Side-chain replacements in a nanobody against a DUF2141 protein

Target, a DUF2141 domain-containing protein from Sphingobacteriales bacterium UPWRP_1 (possibly just one domain of it): MTTFFAGLLLLNLLTLPTATPETKPLTITVQQLTNTTATIYIAVYNKAEGFGQNTAIYRGAQVTPNGKNSATAVIPDLAYGTYAVALFQDVNGNGKLDTGFFGIPKEPYGFSNNFKPVFSGPTFEKCRFNYSEQNALVVISLIQ

Starting nanobody (VHH), the binder: EVQLVESGGGLVQAGGSLRLSCVASGITVSDNNIAWYRQPPGNERDWVATIRDGKTYYADSVKGRFTVSRDNAKNTLYLQMNSLEPEDTATYYCWDFIREIWGQGTLVTVSS

Backbone model:
């Protein structure tokens, strides 16, 4: 008894579901660089857990300025929704965020919404933005 | 060249224990850039545990049951998993955020 598997496969190929819409890549532009060579490390968070502690990172990226005072990273395949971004520039090349007294970074850093931690630390709520087809560019000025 | 290799996964009954290992080469675990993540079947990767600067951090879902540690001499990161639940079923990964390097993963299956 031979069962025709090929017929079912052809019918399934003809009825394949429409692919989920691809999202517009998230573009992150970092500007106001004074160091034009050191790598910038970018952490994307999709929830408050671990934000500000540099844990629970959802996506990472890195970008090299290549002699320019700005750099752009592109994060593909990200579902639309609410995110926050934290980034730093690894000026001494050690692959670590160096912090000083009270956990303040020694290296240049930045947050989405250009949050500046003058009177309070960074939180997901203060740094969050809605990523959508109409809002797929984040511009962050580096804090020296 | 840089590589992360996870091991120690397997099939275990609920309530059981497993110890996972992540052996690093070409980088050092003392650089504090490597953490444990997991991907349940059909779901996105999610953070599990981090050890950094002598401190440990855990996702709420694993606090009190999992312990992260490292052995700098062996260049190895560990995850001790106790009181395992079926919801802990996932492929477990080490991830170096800075270098954007994942291990190949080790599968943990917790049966009820």
């Amino acid at each position: 008894m031979t069962t025709f598997f090929a017929g079912l496969l052809l019918l399934n190929l003809l009825t394949l579901p429409t692919a989920t819409p691809e999202t517009k890549p998230l573009t992150i532009t970092v500007q106001q660089l004074t160091n034009t060579t050191a790598t910038i490390y970018i952490a994307v968070y999709n929830k408050a857990e671990g934000f500000g502690q540099n844990t629970a990172i959802y996506r990472g990226a890195q970008v090299t300025p290549n002699g320019k005072n700005s750099a752009t990273a592109v994060i593909p395949d990200l579902a639309y929704g609410t995110y926050a971004v934290a980034l730093f520039q690894d000026v001494n090349g050690n692959g670590k965020l160096d912090t000083g007294f009270f956990g303040i970074p020694k290296e240049p850093y930045g947050f989405s919404n250009n949050f500046k931690p003058v009177f309070s630390g960074p939180t997901f709520e203060k740094c969050r933005f809605n990523y959508s087809e109409q809002n797929a560019l984040v511009v962050i000025s580096l804090i020296q | 060249e840089v590589q992360l290799v996870e091991s120690g996964g397997g099939l275990v009954q609920a309530g059981g224990s497993l110890r996972l290992s992540c052996v690093a080469s070409g980088i050092t675990v003392s650089d504090n850039n490597i953490a444990w993540y997991r991907q349940p079947p059909g779901n996105e990767r999610d953070w599990v545990a981090t050890i950094r600067d002598g401190k440990t951090y855990y996702a709420d879902s694993v606090k009190g049951r999992f312990t992260v540690s490292r052995d700098n001499a062996k260049n190895t990161l560990y995850l001790q998993m106790n009181s395992l639940e079926p919801e802990d079923t996932a492929t477990y990964y080490c991830w170096d955020f800075i270098r954007e390097i994942w291990g190949q993963g080790t599968l943990v299956t917790v049966s009820s």

The site combines target strands, carrying Tyr41 to Ala43 and Tyr58 to Gln62, with loop residues including Lys47, Glu49, Gln53 to Ile57 and Gly95. The binder's CDR3 lies over the strands, CDR2 meets the Gln53 to Thr55 stretch, and CDR1 and the framework add further contacts. Numbering runs sequentially along each chain and follows no antibody scheme.

All structures and binding effects here come from calculation, with nothing measured. Each trial makes its replacements in the current lead, initially the starting nanobody, and is compared with it.

Trial 1. Phe97Val+Glu100Lys gives a large predicted loss. In the lead, CDR3's Phe97 rests against target Tyr41, Ile42, Ala43, Ile57 and Gly60, while binder Glu100 hydrogen-bonds to the target backbone at Ala61 and Gln62. The variant cannot be placed reliably on the target. Shrinking the ring and reversing the charge could each be responsible.

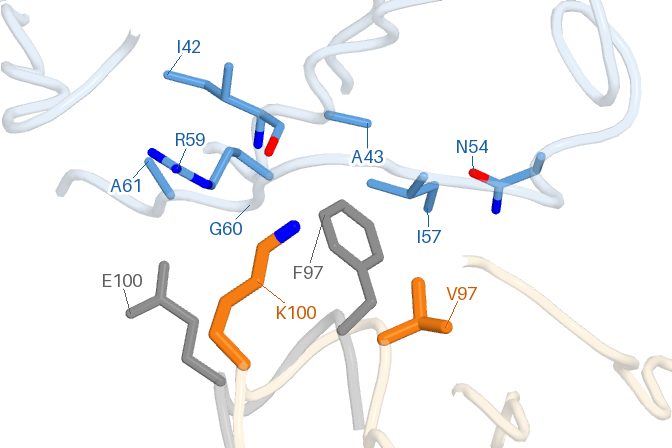
Phe97Val+Glu100Lys laid onto the earlier pose near target Ile42, Ala43, Ile57 and Gly60, with old side chains gray, new ones orange and target residues blue. In every panel, a dashed line is a polar contact in that particular model; the description keeps to bonds found in a majority of the models.

Trial 2. With Arg52Lys, computed binding goes down sharply. The CDR2 arginine hydrogen-bonds to the backbone of target Gln53 and Asn54. Lysine keeps the Gln53 bond, gives up Asn54 and leans on Thr55. Preserving the positive charge is evidently not enough, though this small change in contacts hardly explains so large a drop.

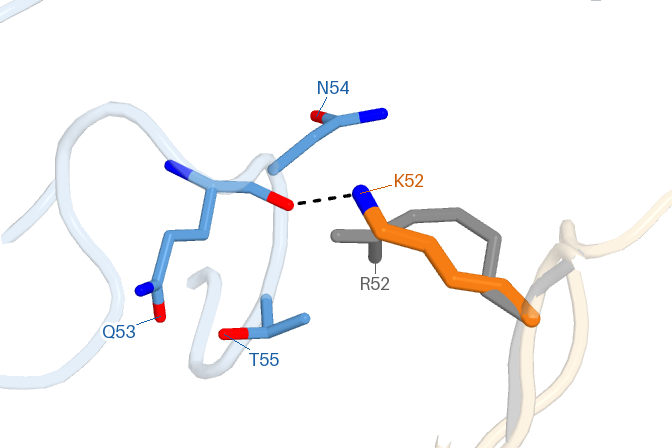
Arg52Lys beside target Gln53, Asn54 and Thr55, with the old binder laid onto the new pose.

Trial 3. Trp95Gln is predicted to weaken binding greatly. The CDR3 tryptophan covers target Ile57, Arg59 and Gly60, whereas glutamine finds no lasting contact. Binder Phe97 also loses touch with target Tyr41. The broad indole ring probably both buries this patch and helps position the rest of the loop.

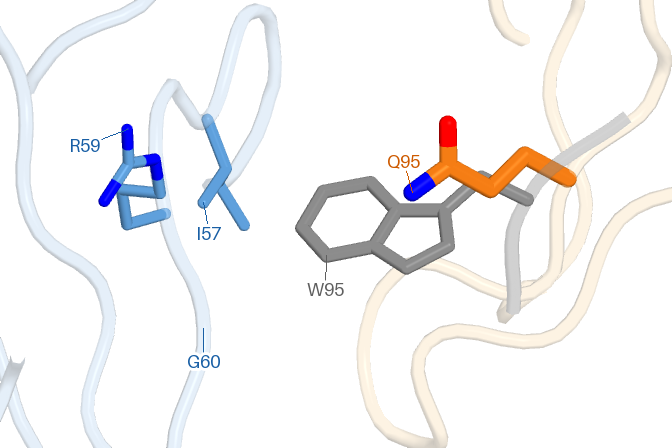
Trp95Gln with target Ile57, Arg59 and Gly60.

Trial 4. The modelled interface deteriorates badly with Tyr57Leu+Ile98Thr. In CDR2, Tyr57 lies against target Gln53 and Thr55, but leucine reaches only Gln53. In CDR3, threonine keeps isoleucine's contact with target Tyr41 and loses Gly95. The binder shifts, undoing contacts from its Trp47, Trp95 and Glu100 to target Thr55, Gly60 and Ala61, respectively. Both new side chains are smaller, and either might unseat it.

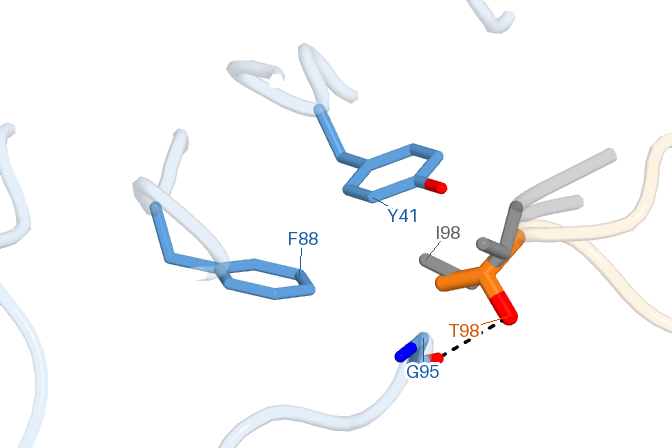
Ile98Thr with target Tyr41, Phe88 and Gly95.

Trial 5. Tyr57Arg alone brings a large predicted loss. The ring that lay on target Gln53 and Thr55 is gone, and the model yields no trustworthy binding arrangement. A flexible, charged side chain seems a poor substitute for a flat surface against this loop.

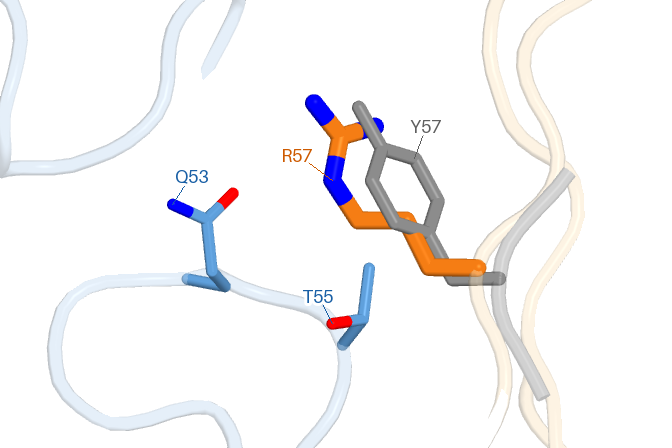
Tyr57Arg with target Gln53 and Thr55.

Trial 6. Phe97Trp gives a predicted gain and becomes the current lead. Tryptophan retains target Tyr41, Ala43 and Ile57 and extends to Phe88, while the Ile42 and Gly60 contacts drop out in this model. The larger ring probably fills this mostly hydrophobic patch more completely.

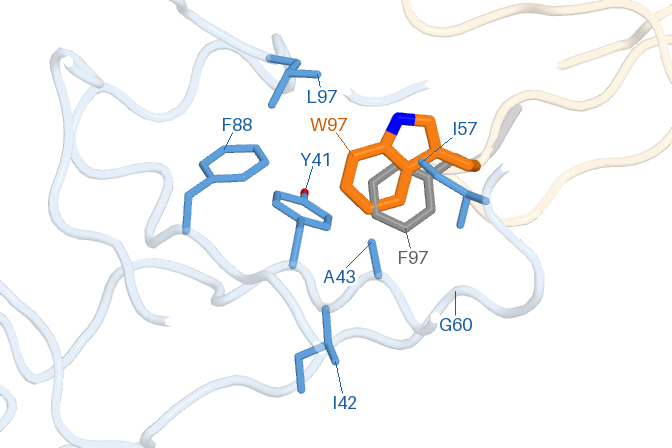
Phe97Trp among target Tyr41, Ile42, Ala43, Ile57, Gly60 and Phe88.

Trial 7. Trp97Lys sends computed binding far down. Without the indole against target Tyr41, Ala43, Ile57 and Phe88, the binder has no dependable placement. Lysine lacks the ring's area, and burying its charge among these residues would likely be costly.

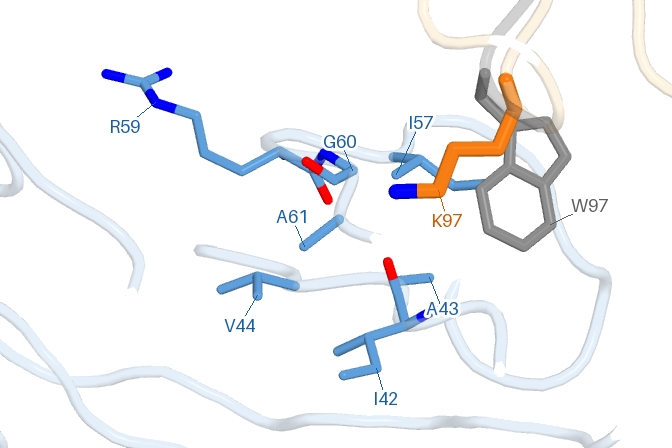
Trp97Lys laid onto the earlier pose, near target Ile42, Ala43, Ile57 and Gly60.

Trial 8. Asp53Asn leaves predicted binding about the same, and the lead stands. Neither side chain at this CDR2 position holds a steady contact with the target, which may be why removing the charge matters so little.

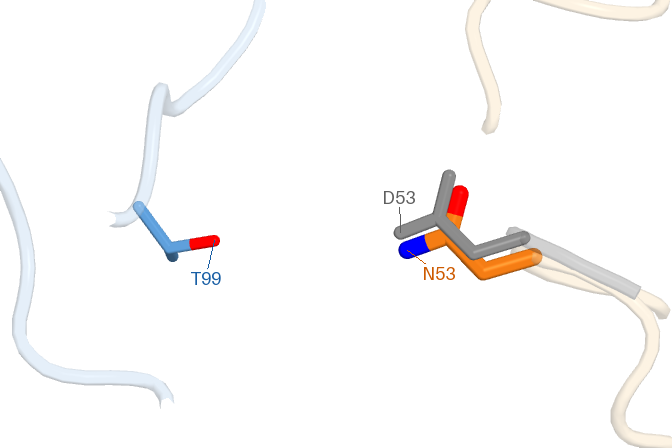
Binder Asp53Asn with target Thr99.

Trial 9. Arg52Gln makes little difference to computed binding and is not carried forward. Glutamine keeps the hydrogen bond to the target's Gln53 backbone and loses the one to Asn54. So in this lead, neither the charge nor the Asn54 bond appears essential. Lysine lost the same bond and fared much worse, albeit in the Phe97 background, and the contacts do not explain the difference.

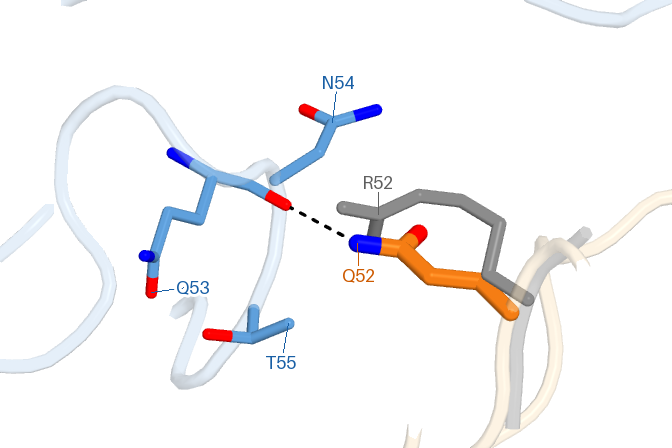
Arg52Gln with target Gln53, Asn54 and Thr55.

Trial 10. Ile98Pro is predicted to weaken binding. Proline touches target Tyr41, Phe88 and Gly95, just as isoleucine does in this lead, but the surroundings change. Binder Asn33 switches its hydrogen bond from the target's Gly95 backbone to that of Asn54, and binder Trp97 gains contacts with Ile42 and Asn54. Meanwhile, binder Asp60 loses its backbone bond to target Glu49, and binder Trp95 leaves Arg59. Proline's constrained backbone may reshape CDR3 at its neighbours' expense.

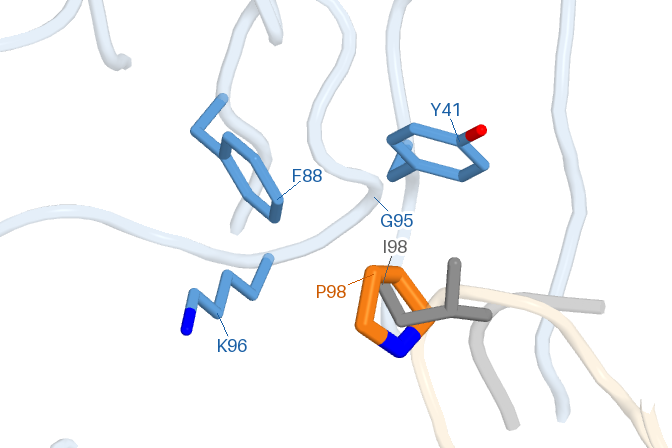
Ile98Pro with target Tyr41, Phe88, Gly95 and Lys96.

Trial 11. With Trp95His+Arg99His, the modelled interface deteriorates severely. His95 hydrogen-bonds to the target's Ile57 backbone but does not reproduce tryptophan's packing against Ile57 and Arg59. CDR3 position 99 only grazes the target, before and after. Binder Glu100 picks up target Arg59 and Gly60, but binder Asn33 loses Gly95 and framework Glu44 loses target Tyr58. Given trial 3, the missing indole is the likelier cause, although this pair does not isolate it.

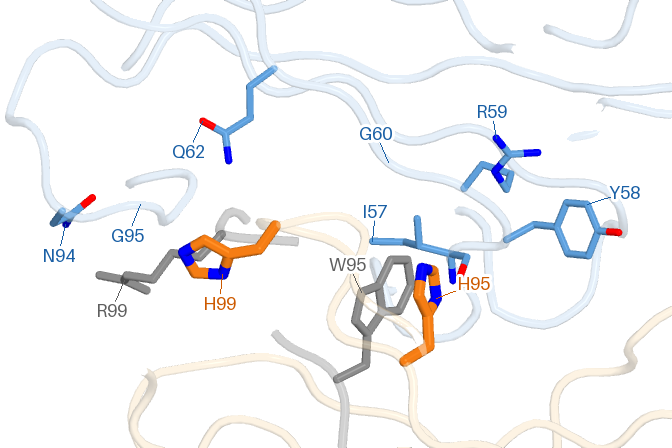
Trp95His+Arg99His with target Ile57, Arg59, Gln62, Asn94 and Gly95.

Trial 12. Computed binding goes down with Ile98Tyr. Tyrosine keeps target Tyr41 and Gly95 but misses Phe88, and binder Trp95 again comes away from target Arg59. A rigid ring may fit less well here than an aliphatic chain, even though extra aromatic bulk helps next door.

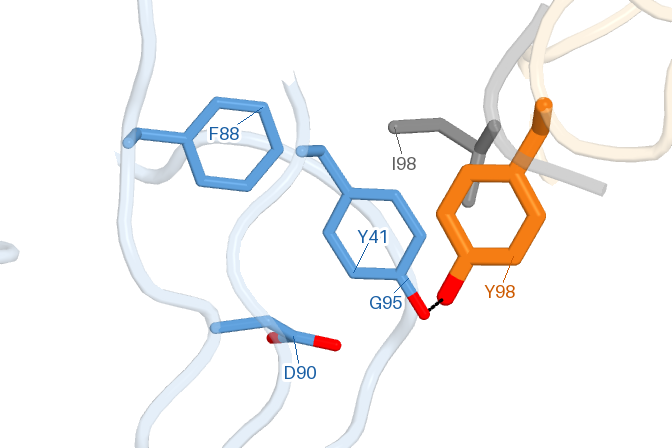
Ile98Tyr with target Tyr41, Phe88, Asp90 and Gly95.

Trial 13. Ile98Asn+Arg99Trp produces a large predicted loss. Asparagine holds on to target Tyr41 alone, giving up Phe88 and Gly95. Trp99 merely brushes target Gln62, where arginine brushed Asn94 and Gly95, and binder Trp95 loses Arg59. A small polar residue at 98 plausibly leaves the aromatic patch poorly covered, but Trp99 could share the blame.

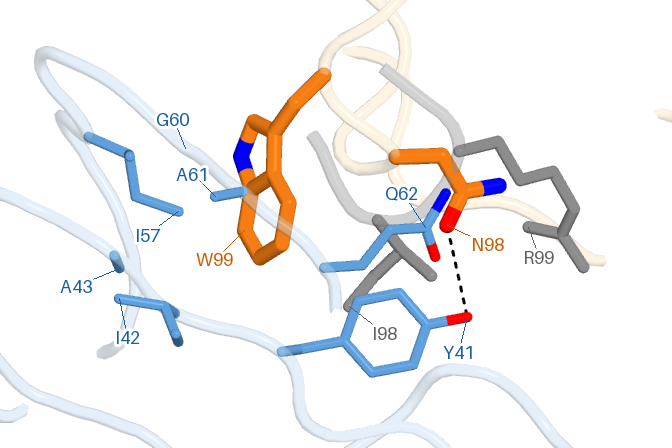
Ile98Asn+Arg99Trp with target Tyr41, Ile57, Gly60 and Gln62.

Trial 14. Tyr58Phe in the binder's CDR2 leaves the modelled interface about as good as before, so the lead is unchanged. Either ring makes only glancing contact with target Glu49, suggesting that the hydroxyl contributes little. A new hydrogen bond from binder Ile98's backbone to target Gln62 brings no evident benefit.

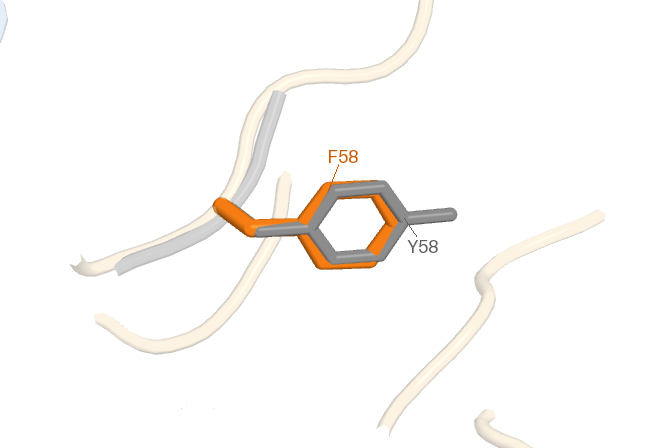
Binder Tyr58Phe, with no target residue near enough to be drawn.

Trial 15. The modelled interface improves with Tyr58Asp+Glu100Asp, and this variant becomes the current lead. Binder Tyr58 only skimmed target Glu49, while Glu100 lay against target Gly60 and hydrogen-bonded to the Ala61 backbone. Neither aspartate makes a persistent contact. The contacts therefore do not explain the gain, and neither replacement can be credited alone.

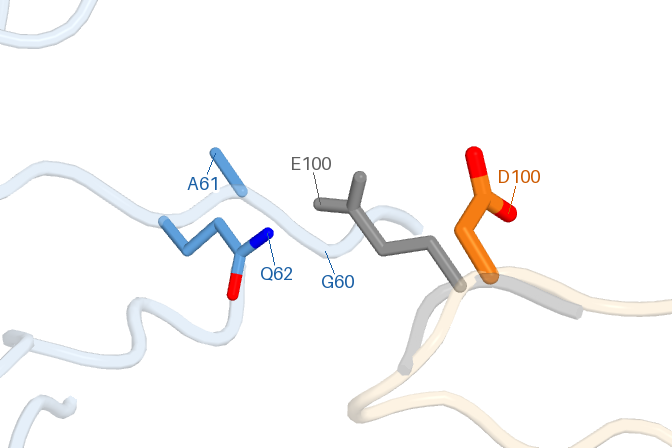
Glu100Asp with target Gly60, Ala61 and Gln62.

Trial 16. Arg52Leu+Trp97Phe is predicted to weaken binding drastically. Leucine's side chain cannot hydrogen-bond to the backbone of target Gln53 or Asn54, and it scarcely reaches the latter. Phenylalanine keeps target Ile42, Ala43 and Ile57 but trades Tyr41 and Phe88 for Gly60 and Leu97. The binder moves, and its Thr50, Tyr57 and Trp95 lose target Thr55, Gln53 and Arg59, respectively. Undoing trial 6 probably accounts for some of the drop, and losing the polar group at 52 may add to it.

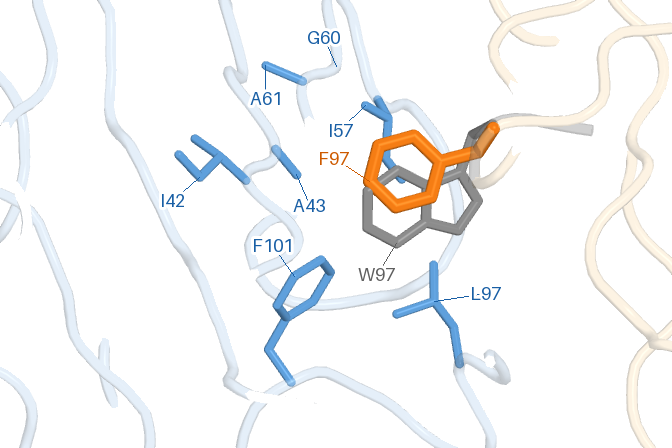
Trp97Phe with target Ile42, Ala43, Ile57, Gly60 and Leu97.

Trial 17. For Arg52His+Trp97Ser, computed binding falls steeply. The variant has no credible docked position, so its contacts cannot be read. Serine is far too small to cover the target surface from Tyr41 to Phe88 as tryptophan does, which is a likely cause. Histidine's effect on the bonds to target Gln53 and Asn54 remains unknown.

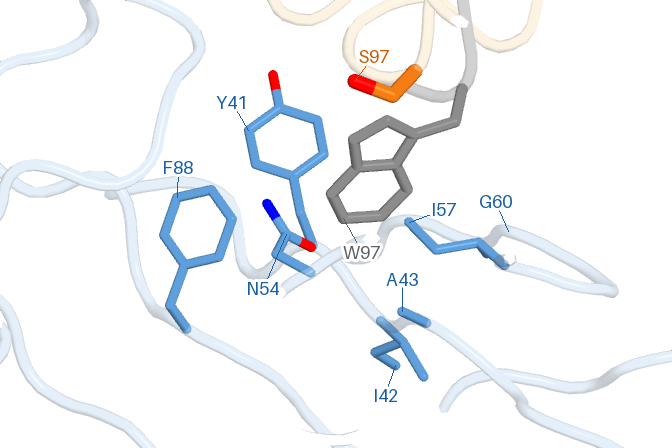
Trp97Ser laid onto the earlier pose, near target Tyr41, Ile42, Ala43, Ile57 and Phe88.

Trial 18. Tyr57Phe+Ile98Met is roughly neutral for predicted binding and is not adopted. Phe57 preserves the packing against target Gln53 and Thr55, suggesting that the ring matters more than the hydroxyl. Met98 keeps target Tyr41, Phe88 and Gly95 and also reaches Lys96. Both replacements conserve the character of the original side chain, which probably explains the tolerance.

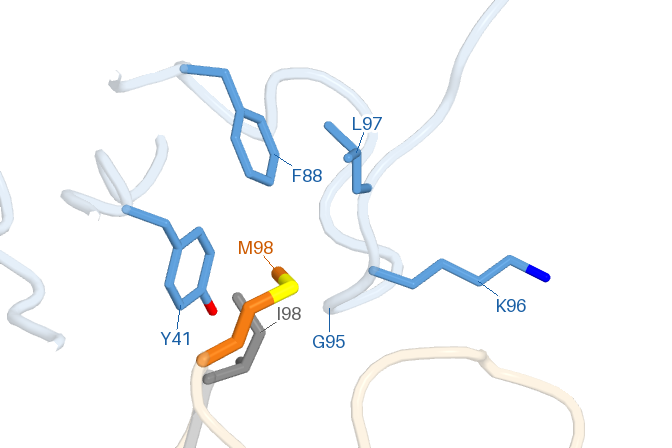
Ile98Met with target Tyr41, Phe88, Gly95, Lys96 and Leu97.

The best design overall is the one from trial 15, carrying Phe97Trp+Tyr58Asp+Glu100Asp. It is predicted to bind better than the starting nanobody, and its interface is modelled with confidence.

Final sequence: EVQLVESGGGLVQAGGSLRLSCVASGITVSDNNIAWYRQPPGNERDWVATIRDGKTYDADSVKGRFTVSRDNAKNTLYLQMNSLEPEDTATYYCWDWIRDIWGQGTLVTVSS

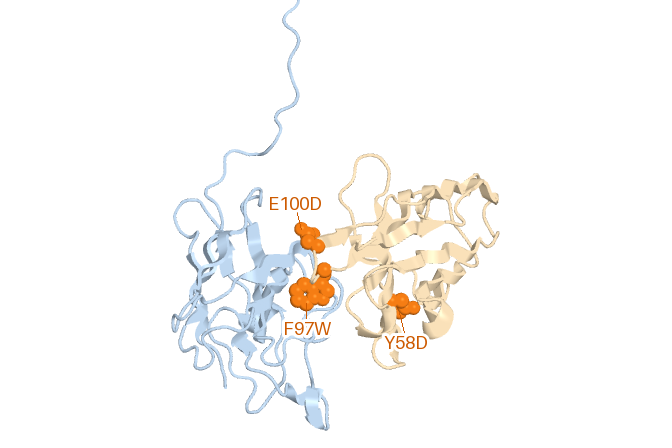
The whole final complex, with the target pale blue, the binder pale orange and the side chains that differ from the start as orange spheres.

For this target, the predictions favor a hydrophobic CDR3 laid over the strands. Binder position 97 does best as tryptophan, covering target Tyr41, Ile42, Ala43, Ile57 and Phe88. Position 95 also calls for tryptophan, against target Ile57 and Arg59. Position 98 suits a nonpolar, non-aromatic chain against target Tyr41, Phe88 and Gly95: isoleucine, or apparently methionine.

Along the target's Gln53 to Thr55 loop, the models prefer an aromatic ring at binder position 57 and arginine or glutamine at 52 to bond with the backbone. Binder positions 53 and 58 look more permissive, and aspartates at 58 and 100 are favored as a pair, for unclear reasons. The final interface also keeps binder Asn33 and Tyr37 bonded to the target backbone, Glu44 on target Tyr58, Asp46 in a salt bridge with Lys47, and Trp47 and Thr50 against Thr55. None of these binder residues is varied, so their importance is untested.

The predictions argue against small, polar or charged residues at 95 and 97, proline or tyrosine at 98, arginine at 57 and lysine at 52. Threonine or asparagine at 98 and leucine or histidine at 52 are also suspect, though each appears only alongside another replacement.